Nanobody swaps against the kinase BtrW

The target is the serine/threonine-protein kinase BtrW, from Alcaligenaceae.

Target sequence: MPPQPDTLDLVPDQNAVAAALQWLEGIAERDAWPPKLGFGLSLSLDEALTNIVDYAFDDPATAGTPPAVTLHCRQDGTGIALEIVDNGRPHDPTKTPPPVLAASLDEAEIGGHGLRLMRHYLDELRYARSGGRNRLTLVARAG

Starting nanobody, numbered sequentially along the chain: QVQLQESGGGLVQPGGSLRLSCAASGTTLSNHFVGWYRQAPGKERELVASIFFSGGKFYAESVEGRFTISRDNVKNTLYLQMNSLKPEDTAMYYCRDHYYGSWGQGTQVTVSS

All structures and outcomes here are model predictions, and none has been measured experimentally.

1. The binder's Tyr99, in CDR3, rests on target Ala18 and Leu21. Should we prioritize Tyr99 to Asn? Yes, predicted binding rises, and this design becomes the parent for further swaps. Asn99 keeps only Ala18, while binder Ser54 gains a backbone hydrogen bond with target Glu25. The smaller side chain may let the loops settle better.

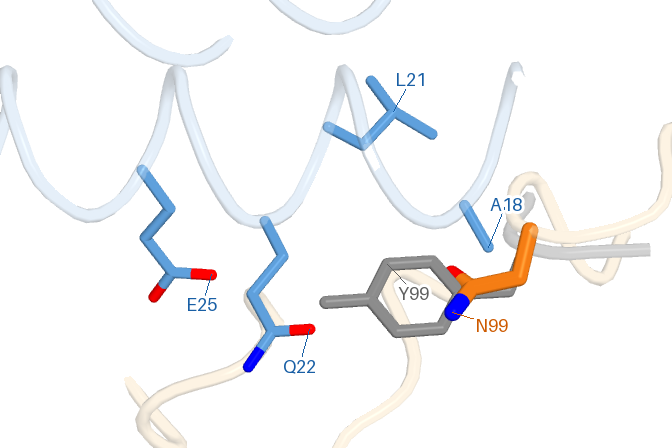
Tyr99 to Asn near target Ala18, Leu21 and Glu25, with the old side chain gray, the new one orange and target residues blue. Only one of the repeated predictions is pictured each time, with dashes for its possible hydrogen bonds; the text goes by what most predictions agree on, which may be fewer bonds.

2. Phe33, in CDR1, packs against target Leu21, Phe39 and Ser42. Could Phe33 to Leu cost the binder some grip? Yes, the modelled grip loosens sharply, and no reliable pose emerges. Leucine is hydrophobic too, but probably cannot span this patch as a flat ring does.

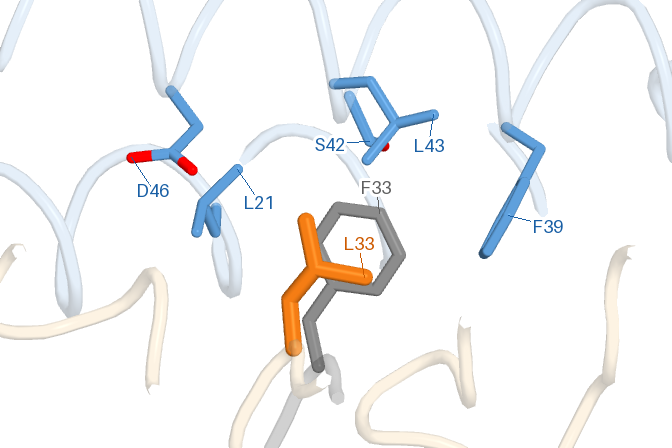
Phe33 to Leu beside target Leu21, Phe39 and Ser42.

3. In CDR2, Phe52 touches target Gly38 and Phe39, Phe53 touches Leu21, Gln22 and Glu25, and Lys57 has no steady partner. Do Phe52 to Tyr, Phe53 to Lys and Lys57 to Thr together favour binding? They strongly disfavour it in the prediction. The placement becomes uncertain, and no single swap can be blamed.

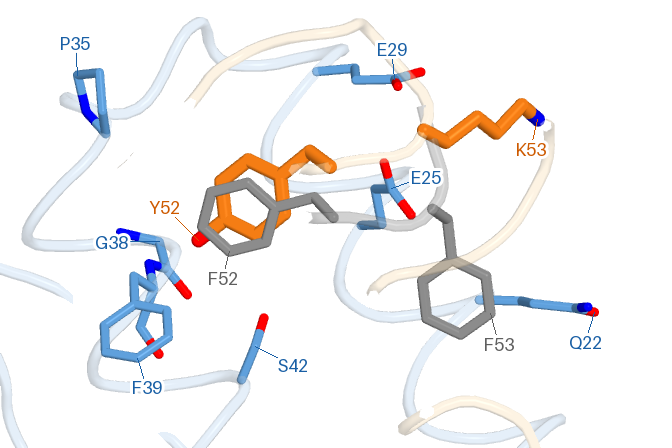
Phe52 to Tyr and Phe53 to Lys near target Glu25, Gly38 and Phe39.

4. Phe53 lies by target Glu25, Asn99 by Ala18, and Phe58 against Pro35, Lys36, Phe39 and Tyr121. What would you anticipate from Phe53 to Val, Phe58 to Arg and Asn99 to Ile? A steep predicted decline, with no dependable pose. Arginine may suit the largely hydrophobic patch beside Lys36 poorly, though the other swaps could contribute.

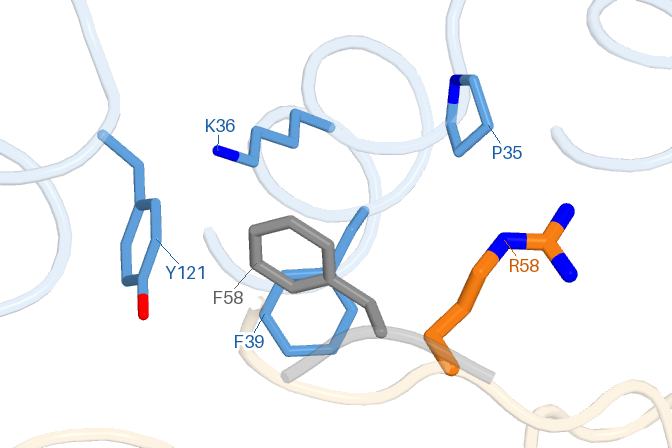
Phe58 to Arg beside target Pro35, Lys36, Phe39 and Tyr121.

5. Phe52 still meets target Gly38 and Phe39, Phe53 lies along Leu21, Gln22 and Glu25, and Gly56 has no steady contact. Should we prioritize Phe52 to Tyr, Phe53 to Lys and Gly56 to Ser? Yes, computed binding rises, and all three carry forward. Tyr52 hydrogen-bonds to target Ser42 and the backbone of Gly38 and Phe39, Lys53 retains a backbone hydrogen bond with Glu25, and Ser56 touches Phe39. Binder Phe33 and Leu47 now reach target Leu43. The tyrosine hydroxyl plausibly anchors the loop, yet design 3 shares the first two swaps, so credit belongs to the combination.

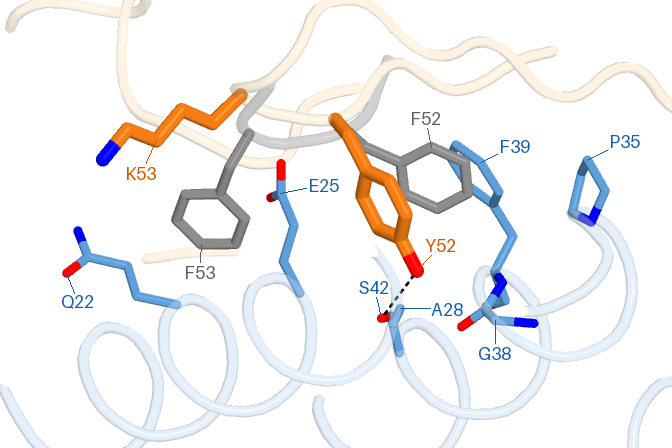
Phe52 to Tyr and Phe53 to Lys among target Glu25, Gly38, Phe39 and Ser42.

6. Phe33 now covers target Leu21, Phe39, Ser42 and Leu43, while Lys57 grazes Phe39. Could Phe33 to Leu with Lys57 to Thr cost some grip? Yes, a great deal in the model, which finds no convincing pose. Design 2 makes the lost ring the likelier cause.

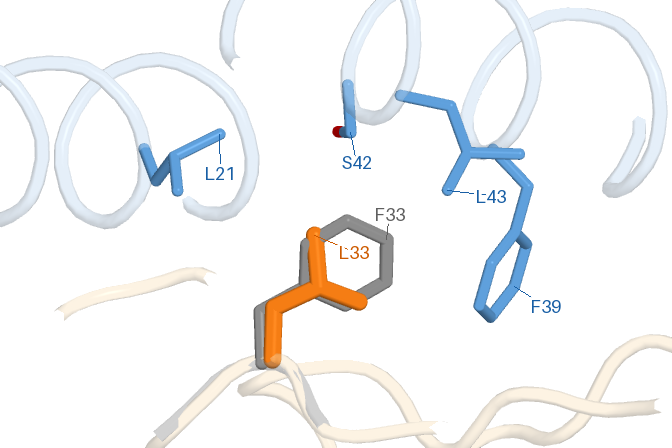
Phe33 to Leu, overlaid on the parent's pose, near target Leu21, Phe39 and Leu43.

7. Phe33 and Lys57 have those same partners, and Gly101 in CDR3 has no steady one. Do Phe33 to Leu, Lys57 to Thr and Gly101 to Arg favour binding? They are predicted to disfavour it heavily. Arg101 reaches target Thr50 and Thr57 brushes Pro35, but Leu33 holds only Phe39. A new peripheral contact apparently cannot replace the ring's packing.

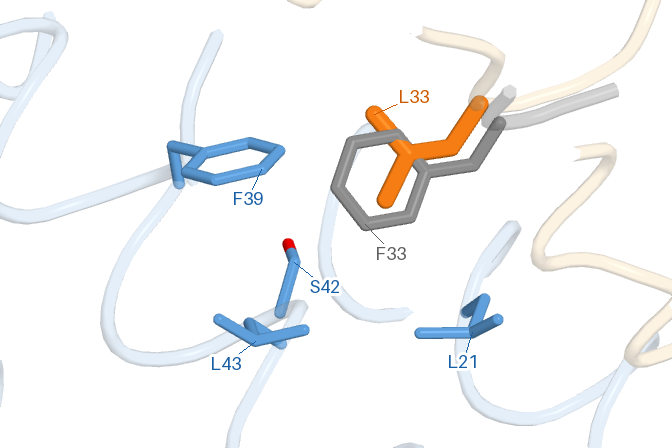
Phe33 to Leu beside target Leu21, Phe39, Ser42 and Leu43.

8. Tyr52 hydrogen-bonds to target Gly38, Phe39 and Ser42, Ser54 bonds with Glu25 and Glu29, and Tyr100 skims Gln14, Asn15 and Ala18. What would you anticipate from Tyr52 to Phe, Ser54 to His and Tyr100 to Ile? A large computed decline, without a settled pose. Removing both CDR2 hydroxyls may undo the loop's polar anchoring.

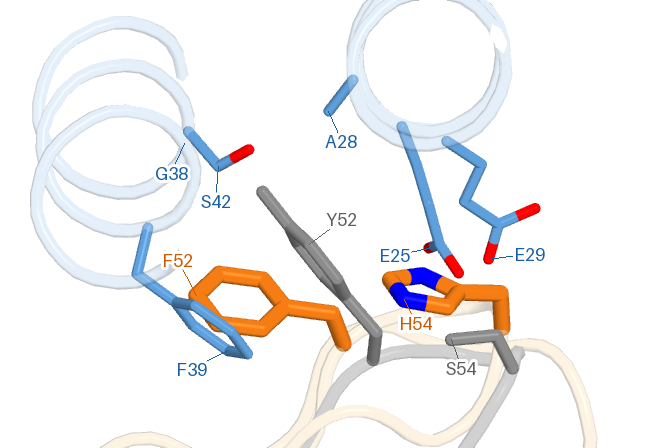
Tyr52 to Phe and Ser54 to His, overlaid on the parent's pose, near target Glu25, Glu29 and Ser42.

9. Ser50, in CDR2, sits against target Phe39. Should we prioritize Ser50 to Glu? No, predicted binding falls steeply and the docking becomes unreliable. A longer, charged side chain probably fits badly against this hydrophobic surface.

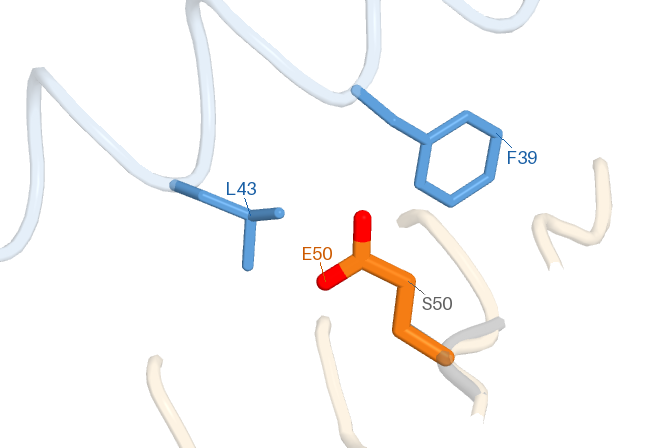
Ser50 to Glu, overlaid on the parent's pose, beside target Phe39 and Leu43.

10. Lys57 only grazes target Phe39. Could Lys57 to Thr alone cost some grip? No, the modelled grip stays about as before, and the parent is kept. Thr57 makes the same glancing contact, suggesting that this swap alone does not explain designs 3, 6 and 7.

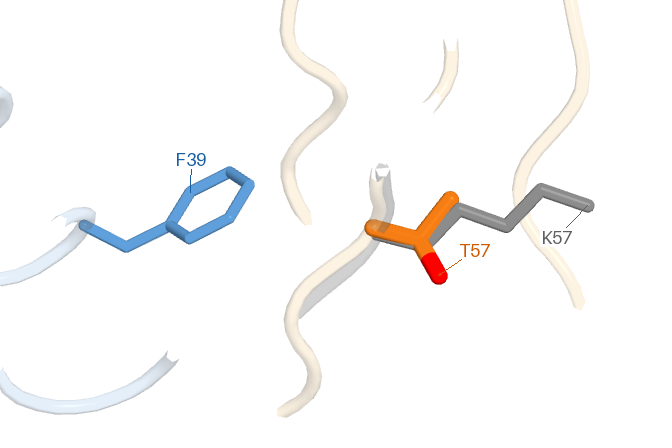
Lys57 to Thr near target Phe39.

11. Ser54 hydrogen-bonds with target Glu29 and, through the backbone, with Glu25. Does Ser54 to Thr favour binding? It greatly disfavours predicted binding, leaving no trustworthy pose. Threonine keeps the hydroxyl, so its extra methyl group may crowd the site or distort the loop.

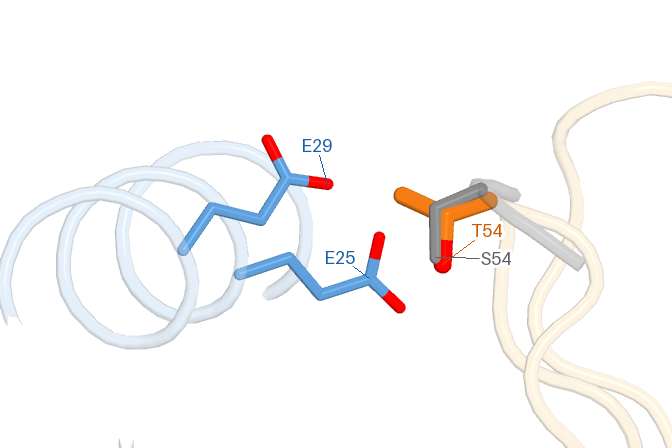
Ser54 to Thr beside target Glu25 and Glu29.

12. Tyr52 bonds to target Gly38, Phe39 and Ser42, Ser54 to the two glutamates, and Tyr100 skims the Ala18 region. What would you anticipate from Tyr52 to Phe, Ser54 to Thr and Tyr100 to Ser? A severe modelled decline, with the pose unresolved. Thr54 does that by itself, so we learn little about the other two.

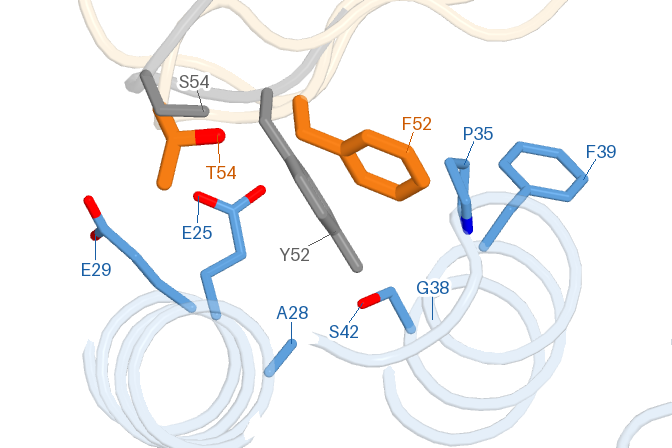
Tyr52 to Phe and Ser54 to Thr near target Glu25, Glu29, Phe39 and Ser42.

13. Ser56 leans on target Phe39. Should we prioritize Ser56 to Thr? There is no particular reason to, since predicted binding is essentially unchanged, and Ser56 stays. Thr56 keeps Phe39 and hydrogen-bonds to target Glu29. This position seems to have the spare room that position 54 lacks.

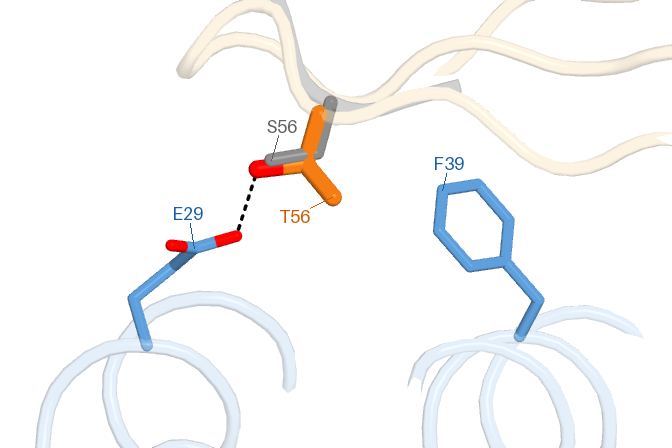
Ser56 to Thr beside target Glu29 and Phe39.

14. Phe33 covers the target's Leu21, Phe39 and Leu43 patch, Tyr52 bonds around Ser42, and Ser54 bonds with Glu25 and Glu29. Could Phe33 to Arg, Tyr52 to Phe and Ser54 to His cost some grip? Yes, the computed grip weakens drastically, and no firm pose remains. A charge in the hydrophobic patch and two lost hydroxyls are all plausible causes.

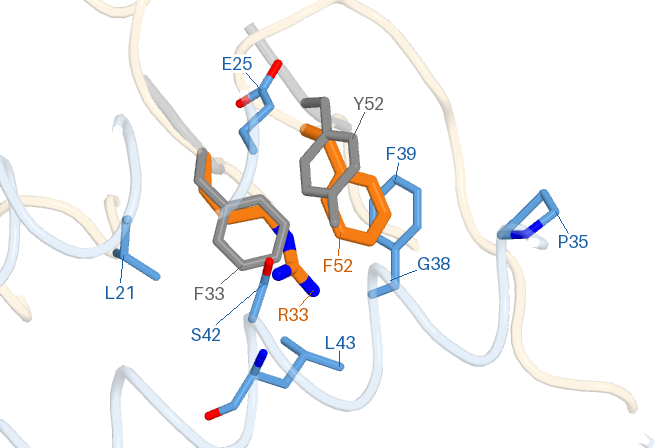
Tyr52 to Phe and Phe33 to Arg, overlaid on the parent's pose, near target Leu21, Phe39 and Ser42.

15. Phe58 packs against target Lys36, Phe39 and Tyr121, and His98 in CDR3 hydrogen-bonds to Asp46. Do Phe58 to Ile and His98 to Gly favour binding? They strongly disfavour it in the model, which cannot place the binder with confidence. Either the lost ring or the lost hydrogen bond could be responsible.

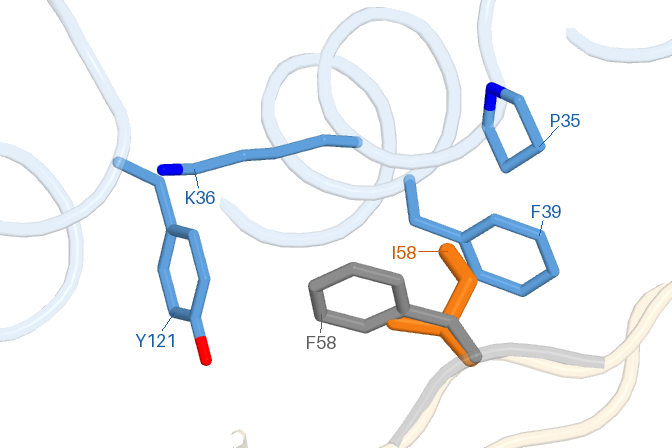
Phe58 to Ile, overlaid on the parent's pose, near target Lys36, Phe39 and Tyr121.

16. Tyr52 engages target Glu25, Gly38, Phe39 and Ser42, while Arg96 in CDR3 forms a salt bridge with Asp46. What would you anticipate from Tyr52 to Asn and Arg96 to Asn? A large predicted decline. The binder docks differently, with Asn52 on target Leu21 and Asn96 brushing Leu117. Short, neutral amides probably cannot hold the original arrangement.

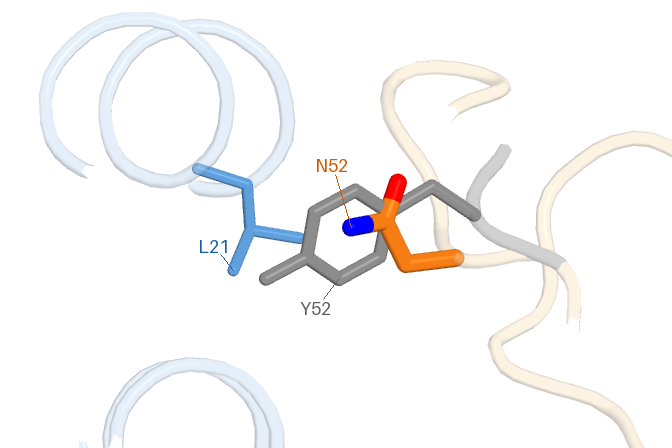
Tyr52 to Asn near target Leu21, with the parent overlaid on the new pose.

17. His32, in CDR1, has no steady target contact, and Lys57 grazes target Phe39. Should we prioritize His32 to Asn with Lys57 to Thr? Yes, predicted binding rises, and both are kept. Neither position gains a contact, although binder Tyr100 settles onto target Ala18 and binder Glu44 leaves target His113. Since Thr57 alone is neutral, Asn32 or the pairing probably helps indirectly, but the contacts do not show how.

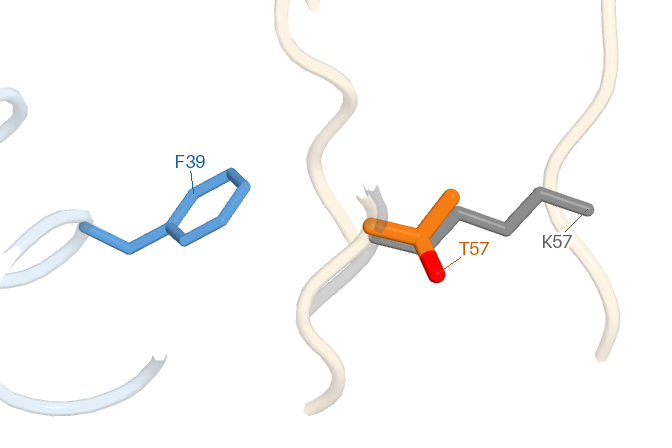
Lys57 to Thr near target Phe39.

Design 17 is the best overall, with a confidently modelled interface and far better predicted binding than the start. It carries His32 to Asn, Phe52 to Tyr, Phe53 to Lys, Gly56 to Ser, Lys57 to Thr and Tyr99 to Asn.

Final sequence: QVQLQESGGGLVQPGGSLRLSCAASGTTLSNNFVGWYRQAPGKERELVASIYKSGSTFYAESVEGRFTISRDNVKNTLYLQMNSLKPEDTAMYYCRDHNYGSWGQGTQVTVSS

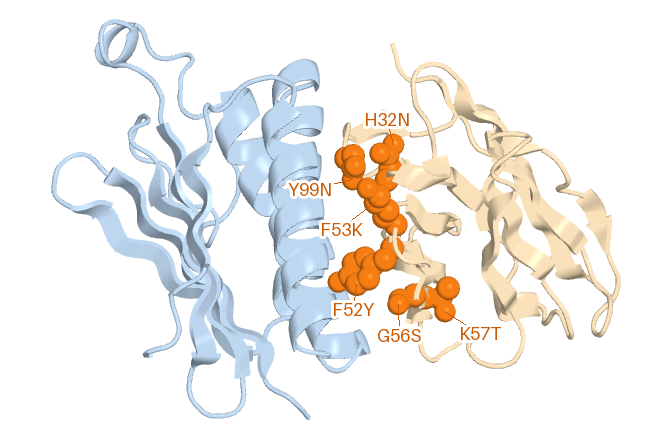
The final complex, with the target pale blue, the binder pale orange and side chains that differ from the start as orange spheres.

So what does BtrW want? The predictions favour aromatic rings around its helical residue Phe39. Binder Phe33 spans target Leu21, Phe39 and Leu43, Phe58 reaches Pro35, Lys36 and Tyr121, and Tyr52 adds hydrogen bonds around Ser42. They also favour small serines on the binder, Ser50 against Phe39 and Ser54 beside Glu25 and Glu29, with Asn preferred to Tyr at 99, by Ala18.

Binder Arg96 and His98 pair with target Asp46, and framework Glu44 with Arg116. These look worth keeping, although none of them, nor position 52 or 58, is tested alone. Binder positions 56 and 57 tolerate threonine. The clearest predicted things to avoid are leucine at 33, glutamate at 50 and even one extra methyl group at 54.